Researcher: An arginine on a short helix of ThiS, the bacterial sulfur carrier protein, stands beside a patch of small hydrophobic side chains. This is the site for our 88-residue minibinder.

The target sequence is: MERTMNIRINGENREIPHVETLAELLATLGIDTGSTGLAVARNADVIARSRLADTPVEDGDRIEIVHAVQGG

The starting binder is: SKKELKKLIKKIINPIYEFNKDPGGPPVKLSKLMPYIKKLAKLVSLKELRKLTKEAVDEFIAENPDADAEDIAAAGSLINYLVARLQQ

Computed backbone of the complex, before any changes:
């Protein structure tokens, strides 16, 4: 039995296994933190890519995750 | 004009670029970006915006050799996302 948390990702409520940081959240979602042009915001704050590993995620957080502008 | 729209896009990119260089300061609030996002949403389709944002990102990187290209691309992604949300 695993602990879970409820967060809102890109406007959709999700129940996910407990994570401590944004980097862990992204890994749970299968998103490589080295992805080209990855942008993350937490509760309306833009989060620097260098801070993903030490930015906490808490139950009830609103997270926006987006990818880079690419051709075509 | 296309030049004016790219200037507007760069006004959004610049504070994100500055924060990424020194993230010890206060974070960039999405609410501070929204007036510019709203203006873009009124002036350009999402298809045209994606083209202009890529051009503005490429130009910003060329204009700022100390920039991390991935950080600037991330700002472009955020712009497209926020405009798309408003146009729904």
């Amino acid at each position: 039995m695993e602990r879970t948390m409820n967060i809102r990702i890109n406007g959709e409520n999700r129940e996910i296994p407990h994570v401590e940081t944004l980097a862990e959240l992204l890994a749970t979602l299968g998103i490589d933190t080295g992805s080209t042009g990855l942008a993350v915001a937490r509760n309306a704050d833009v989060i620097a890519r260098s801070r993903l590993a030490d930015t906490p995620v808490e139950d009830g957080d609103r997270i926006e995750i987006v990818h880079a502008v690419q051709g075509g | 004009s296309k030049k004016e729209l790219k200037k507007l896009i760069k006004k959004i990119i610049n504070p994100i670029y500055e924060f990424n260089k020194d993230p010890g300061g206060p974070p960039v609030k999405l609410s501070k970006l929204m007036p510019y996002i709203k203006k873009l949403a009124k002036l350009v389709s999402l298809k045209e915006l994606r083209k202009l944002t890529k051009e503005a990102v490429d130009e910003f990187i060329a204009e700022n050799p100390d920039a991390d290209a991935e950080d600037i691309a991330a700002a472009g992604s955020l712009i497209n996302y926020l405009v798309a949300r408003l146009q729904q």

Modeller: Every structure and outcome here is a model's prediction, plausible but untested by experiment. The binder's fourth helix lies across the patch, between the target's Arg49 and Glu64, while a binder loop pairs with the target's backbone. Each round is compared with the incumbent, the best design so far.

Researcher: What does leucine 78 to glutamate do, in the fourth helix?

Modeller: It is predicted to be severely damaging. Leu78 grazes the target's Ala39, Val46 and Val66; with glutamate, no reliable pose emerges. Burying a charge on that greasy surface is probably too costly.

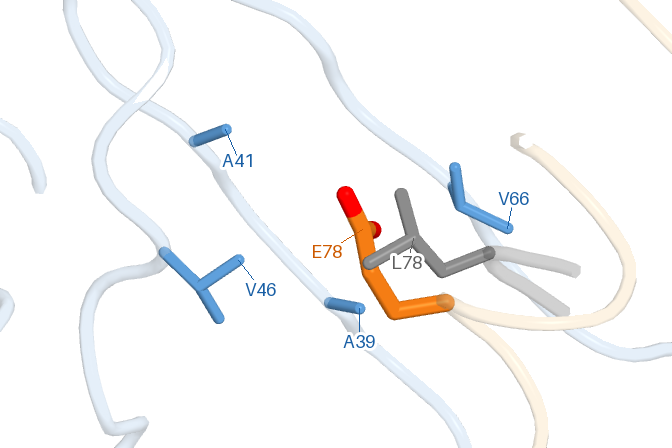
Leucine 78 to glutamate, with the old side chain gray, the new one orange, and target Ala39, Ala41, Val46 and Val66 blue. These views use one predicted model apiece and draw its polar contacts as dashes; the text counts only contacts that most of the models share.

Researcher: And aspartate 71 to threonine, in the same helix?

Modeller: Predicted binding is much weaker. Asp71 forms a salt bridge with the target's Arg49, which neutral threonine cannot replace. That may be why the binder can no longer be placed with confidence.

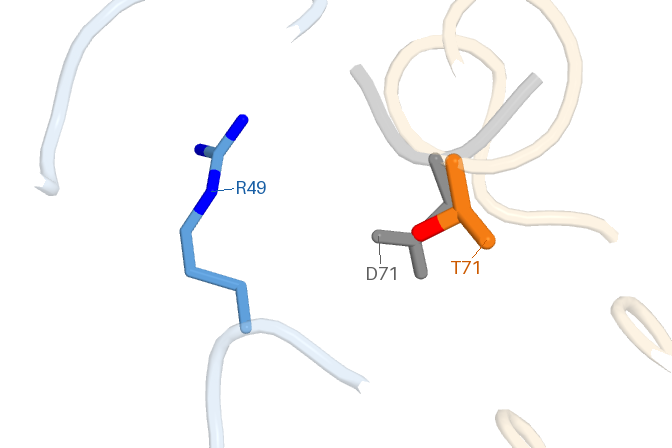
Aspartate 71 to threonine, beside target Arg49.

Researcher: What about phenylalanine 19 to methionine in the first helix, with lysine 38 to arginine in the second?

Modeller: This design is predicted to bind more tightly and becomes the incumbent. Phe19 rests on the target's Ala48, whereas Met19 also reaches Val46 and Ile47, and binder Leu30 gains contact with target Val46. Neither residue at binder position 38 touches the target steadily. Flexible methionine may fit the surface better, though its effect is not isolated.

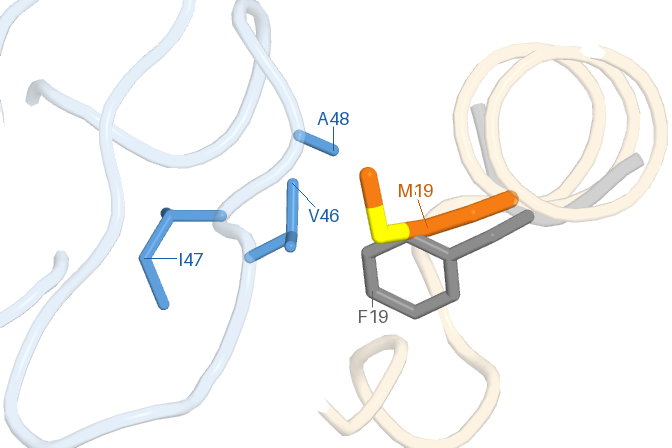
Phenylalanine 19 to methionine, with target Val46, Ile47 and Ala48.

Researcher: Glutamate 70 to glutamine, early in the fourth helix?

Modeller: That is predicted to be advantageous, and it is kept. Both side chains lie against the target's Thr36, and glutamate's hydrogen bond to it disappears, so the contacts do not explain the gain. Less charge near the binder's own Asp68 and Asp71 might help.

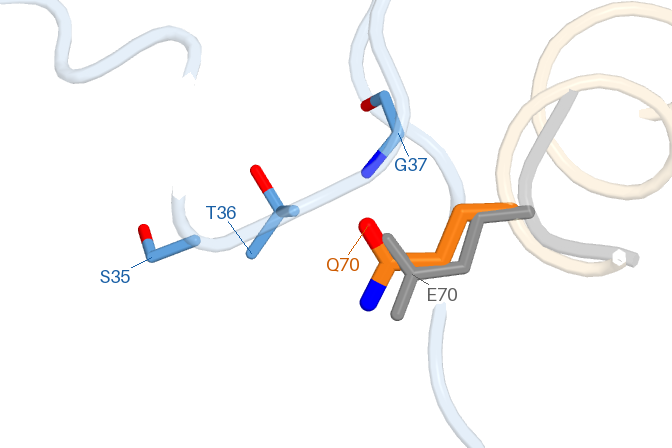
Glutamate 70 to glutamine, with target Ser35, Thr36 and Gly37.

Researcher: A turn further along, how does alanine 73 to leucine fare?

Modeller: It is predicted to be tolerated, leaving the incumbent in place. A glancing contact moves from target Ala68 to Thr36 and Gly37. Other changes may cancel out: binder Asn20 gains target Ala48, for example, while binder Gln70 loses Thr36.

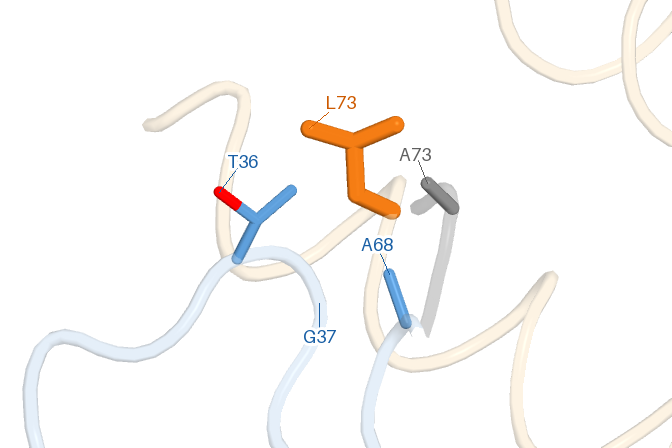
Alanine 73 to leucine, near target Thr36, Gly37 and Ala68.

Researcher: What happens with leucine 78 to tyrosine?

Modeller: Predicted binding is about the same, so leucine stays. Tyrosine keeps the contact with target Ala39, adds Val66 and Glu64, and hydrogen-bonds to that glutamate. Binder Leu30 loses target Val46, however, perhaps offsetting the additions.

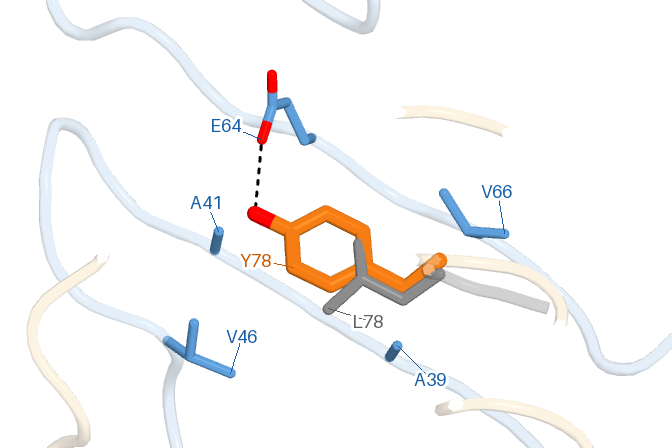
Leucine 78 to tyrosine, among target Ala39, Val46, Glu64 and Val66.

Researcher: Proline 27 to serine in the loop, together with alanine 73 to lysine?

Modeller: The pair is predicted to be damaging. Ser27 still meets target Asp45 and Lys73 still brushes target Ala68, but binder Pro23 comes off target Arg51. Losing proline may loosen the loop, although lysine could also be responsible.

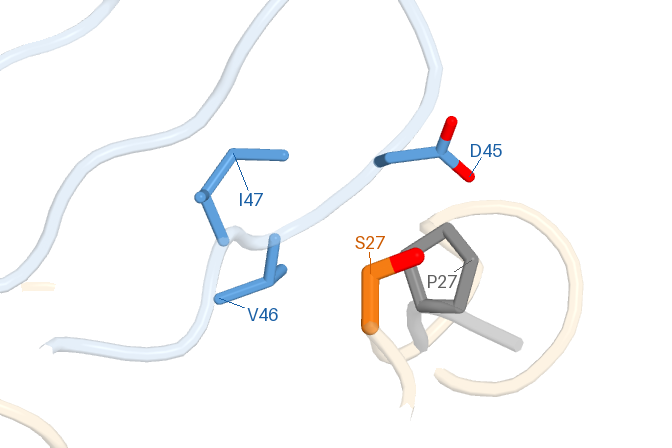
Proline 27 to serine, beside target Asp45, Val46 and Ile47.

Researcher: How about serine 77 to asparagine with leucine 78 to phenylalanine?

Modeller: That binder is predicted to bind far more weakly. Ser77 hydrogen-bonds to the target backbone at His67 and Val69, and Asn77 at His67 and Ala68. Phe78 extends beyond target Ala39 to Ala41, Val46 and Val66. Since tyrosine is tolerated at 78, crowding at 77 is a reasonable suspicion, but this round cannot separate them.

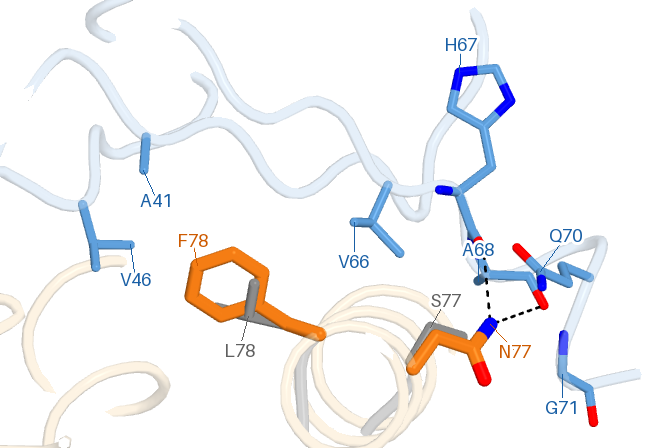
Serine 77 to asparagine and leucine 78 to phenylalanine, with target Ala41, Val46, Val66, His67 and Ala68.

Researcher: And serine 77 to glycine?

Modeller: Tighter binding is predicted, making this the incumbent. Serine's hydrogen bonds give way to light contact along target residues 66 to 69. Binder Ala73 gains a backbone hydrogen bond with target Val69, binder Val57 settles against that valine, and binder Asn20 meets target Ala48. Removing the side chain apparently lets the target's tail lie closer.

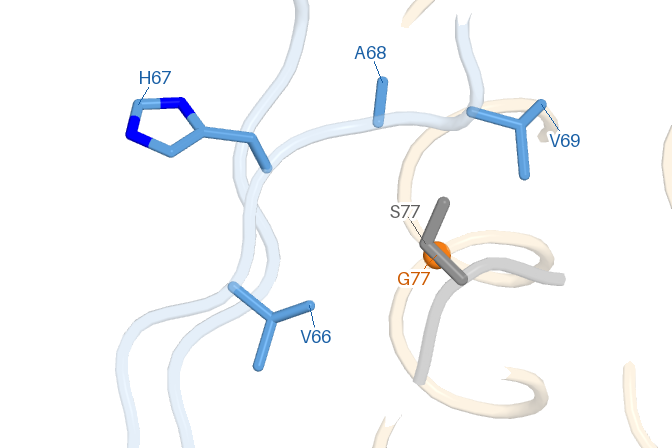
Serine 77 to glycine, with target Val66, His67, Ala68 and Val69.

Researcher: Back in the loop, what of valine 28 to leucine with lysine 29 to aspartate?

Modeller: Together they are predicted to weaken binding. Leu28 retains valine's backbone bond and packing with target Val46, but Lys29's salt bridge to target Asp45 becomes a close, presumably repulsive, pairing of negative charges. Binder Asn20 also leaves target Ala48.

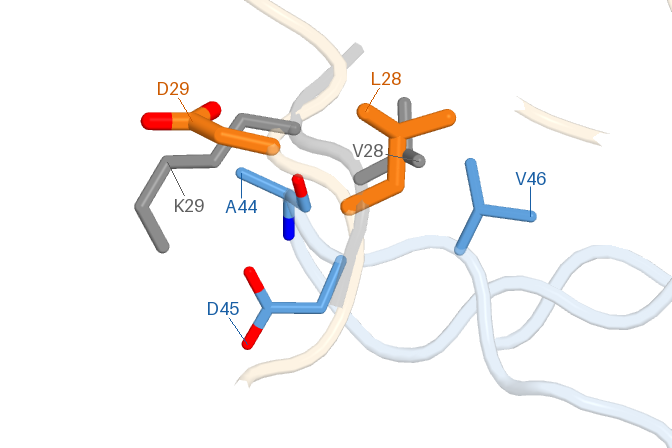
Valine 28 to leucine and lysine 29 to aspartate, opposite target Ala44, Asp45 and Val46.

Researcher: Glycine 76 to leucine, midway along the fourth helix?

Modeller: It is predicted to be very damaging. Gly76 skims target Val69, while leucine finds no lasting contact, and both binder Val57 and Ala73 lose their hold on Val69. The added bulk probably displaces the tail.

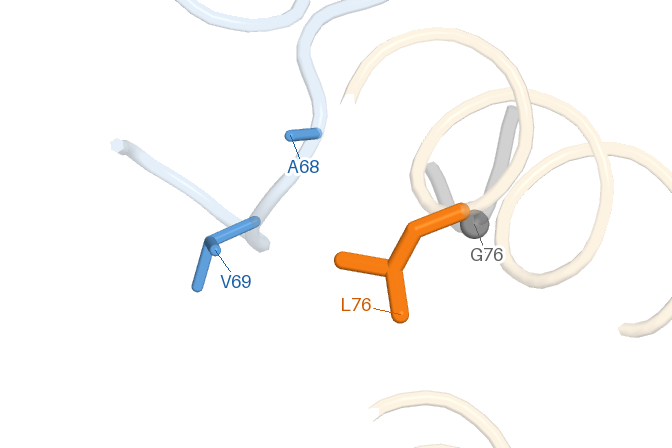
Glycine 76 to leucine, near target Ala68 and Val69.

Researcher: What follows from valine 57 to alanine in the third helix, plus glutamine 70 to methionine?

Modeller: The design is predicted to bind more weakly. Met70 lies against target Thr36 and Gly37 as glutamine does, but Ala57 falls short of target Val69. That lost hydrophobic contact is the likelier cause, though neither substitution appears alone.

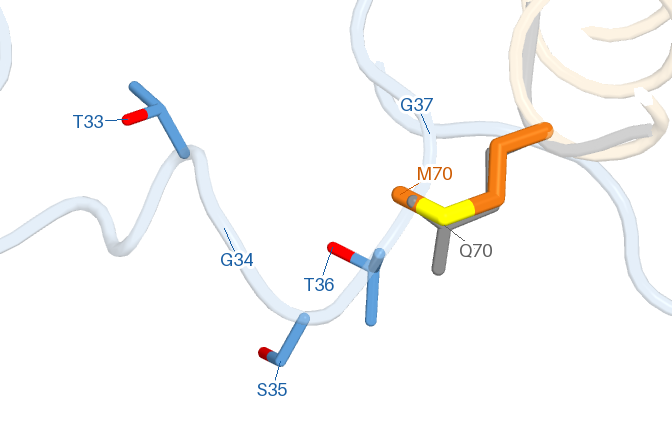
Glutamine 70 to methionine, along target residues Thr33 to Gly37.

Researcher: Leucine 30 to phenylalanine in the second helix, with glutamine 70 to alanine?

Modeller: They are predicted to be tolerated, and the incumbent stands. Phe30 keeps leucine's contacts with target Ala44 and Val46, adding Ala41 and Glu64. Ala70 gives up packing against target Thr36 and Gly37 for faint contact with Gly37 and Ala68. A gain could be masking a loss.

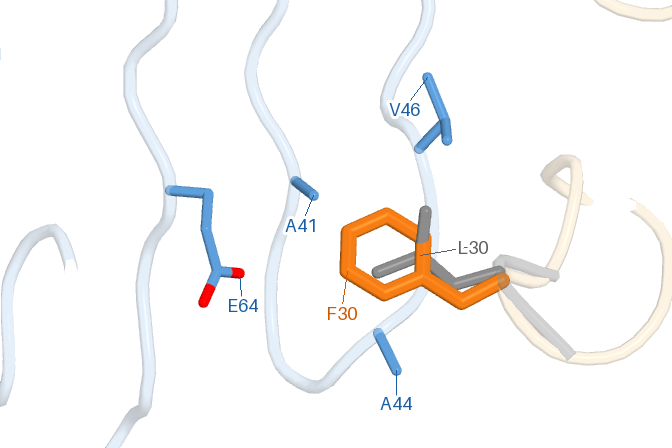
Leucine 30 to phenylalanine, with target Ala41, Ala44, Val46 and Glu64.

Researcher: And leucine 30 to methionine?

Modeller: Predicted binding hardly changes, so it is not adopted. Met30 keeps the backbone bond and packing with target Ala44, although it and binder Val28 no longer pack against target Val46. The position seems to accept various large hydrophobic side chains.

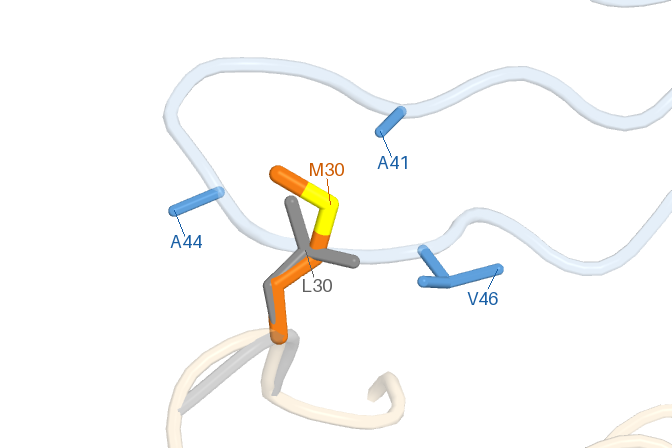
Leucine 30 to methionine, with target Ala41, Ala44 and Val46.

Researcher: What about leucine 78 to isoleucine with arginine 85 to valine, near the fourth helix's end?

Modeller: Weaker binding is predicted. Position 78 shifts its contact from target Val46 to Ala39, and Val85 forfeits arginine's salt bridge with target Glu64. Binder Asn20 and Gln70 lose packing too. The missing bridge plausibly matters, but either substitution could contribute.

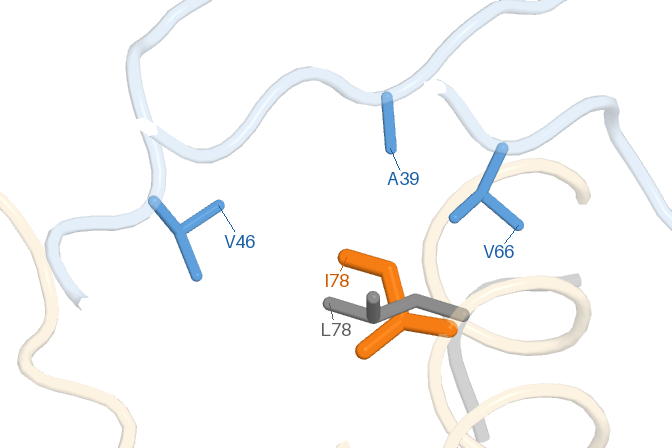
Leucine 78 to isoleucine, among target Ala39, Val46 and Val66.

Researcher: Valine 28 to glycine, with glutamine 87 to phenylalanine at the binder's end?

Modeller: This combination is predicted to bind much more weakly. Gly28 loses both backbone bond and packing with target Val46, and the pose shifts: binder Met19 leaves target Ile47 and Ala48, while binder Ile16 and Asn20 find new contacts. Position 87 has no steady contact either way, so I suspect a loosened loop.

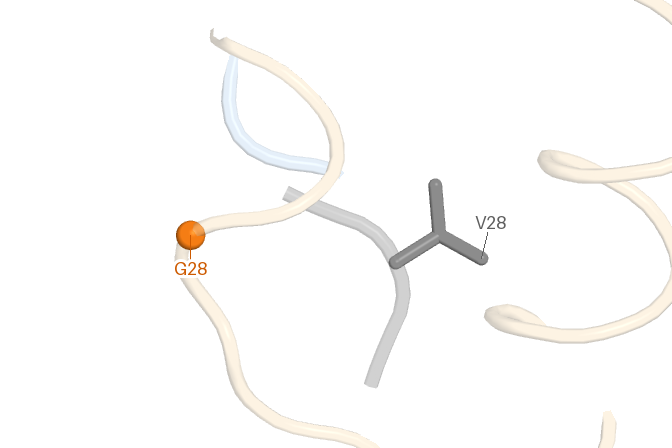
Valine 28 to glycine, with the old binder laid onto the new pose and no target residue near enough to draw.

Researcher: How does valine 28 to leucine do alone?

Modeller: It is predicted to be tolerated, without displacing the incumbent. Backbone bond and packing with target Val46 persist, though binder Asn20 loses target Ala48. This points to aspartate 29 as the trouble in the earlier pair.

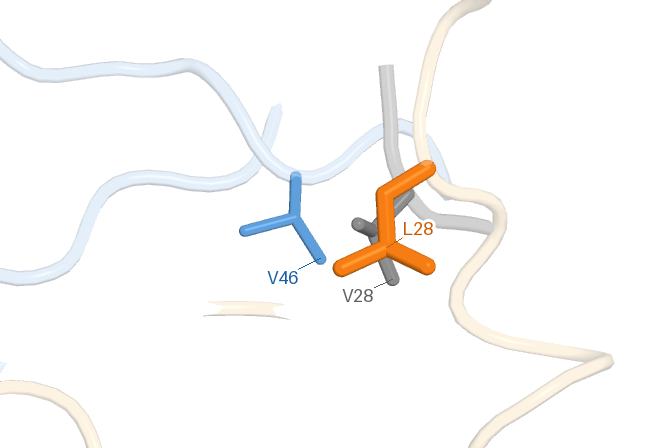
Valine 28 to leucine, beside target Val46.

Researcher: Tyrosine 81 to asparagine, in the fourth helix?

Modeller: The prediction is far weaker binding. Tyr81 covers target Glu64 and Val66 and hydrogen-bonds to the glutamate. Asn81 keeps only Val66, probably being too short to span both, and binder Asn20 slips off target Ala48.

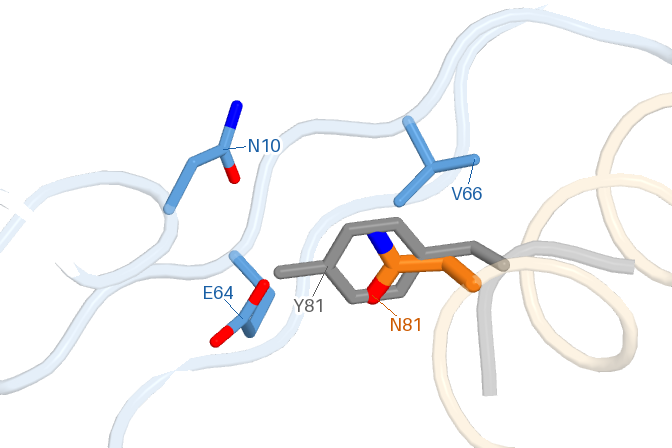
Tyrosine 81 to asparagine, with target Asn10, Glu64 and Val66.

Researcher: And valine 28 to alanine?

Modeller: That is predicted to be highly damaging. Ala28 retains the backbone bond and packing with target Val46, so local contacts do not explain it. Binder Asn20 loses target Ala48 and its bond to Arg49's backbone, and binder Gln70 loses target Gly37. A larger side chain may be needed to seat the binder.

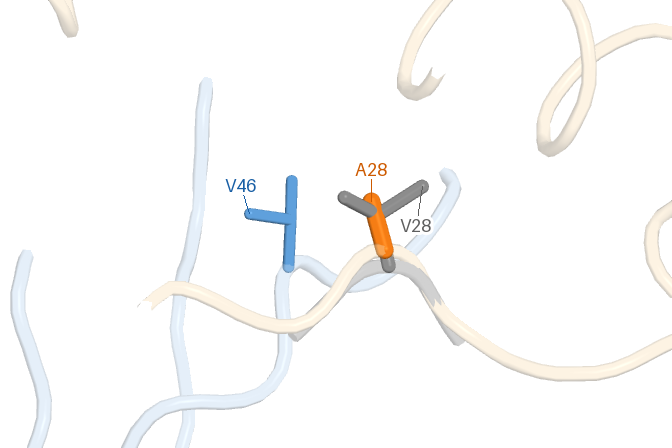
Valine 28 to alanine, beside target Val46.

Researcher: Which design comes out best overall?

Modeller: The one carrying phenylalanine 19 to methionine, lysine 38 to arginine, glutamate 70 to glutamine and serine 77 to glycine. It is predicted to bind far more tightly than the start, with a confidently modelled interface.

Its sequence is: SKKELKKLIKKIINPIYEMNKDPGGPPVKLSKLMPYIRKLAKLVSLKELRKLTKEAVDEFIAENPDADAQDIAAAGGLINYLVARLQQ

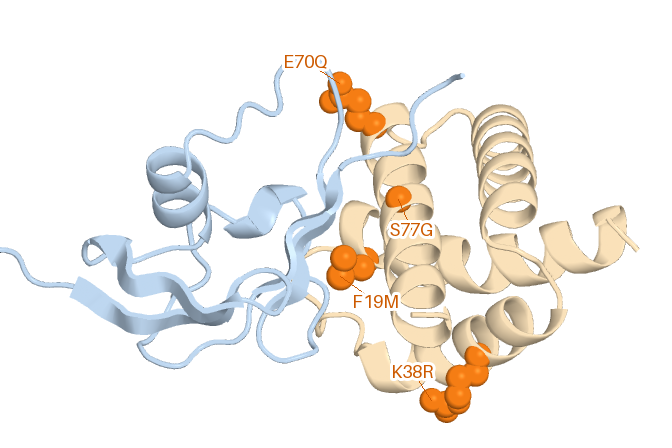
The final complex, with the target pale blue, the binder pale orange, and side chains that differ from the start as orange spheres.

Researcher: So what does this target want from a binder?

Modeller: The predictions favor a hydrophobic center flanked by complementary charges: binder Asp71 facing target Arg49, binder Lys29 facing target Asp45 and, less certainly, binder Arg85 facing target Glu64. Binder Tyr81 supplies both packing and a hydrogen bond. Position 78 accepts leucine or tyrosine, position 30 a large hydrophobic residue, and methionine appears to suit 19. The loop's backbone pairing works best with valine or leucine at 28.

They also favor room for the target's tail around Val69, with glycine at binder positions 76 and 77 and probably valine at 57. They argue against filling that space, burying an acid at 78, placing one at 29, or shrinking 28 or 81.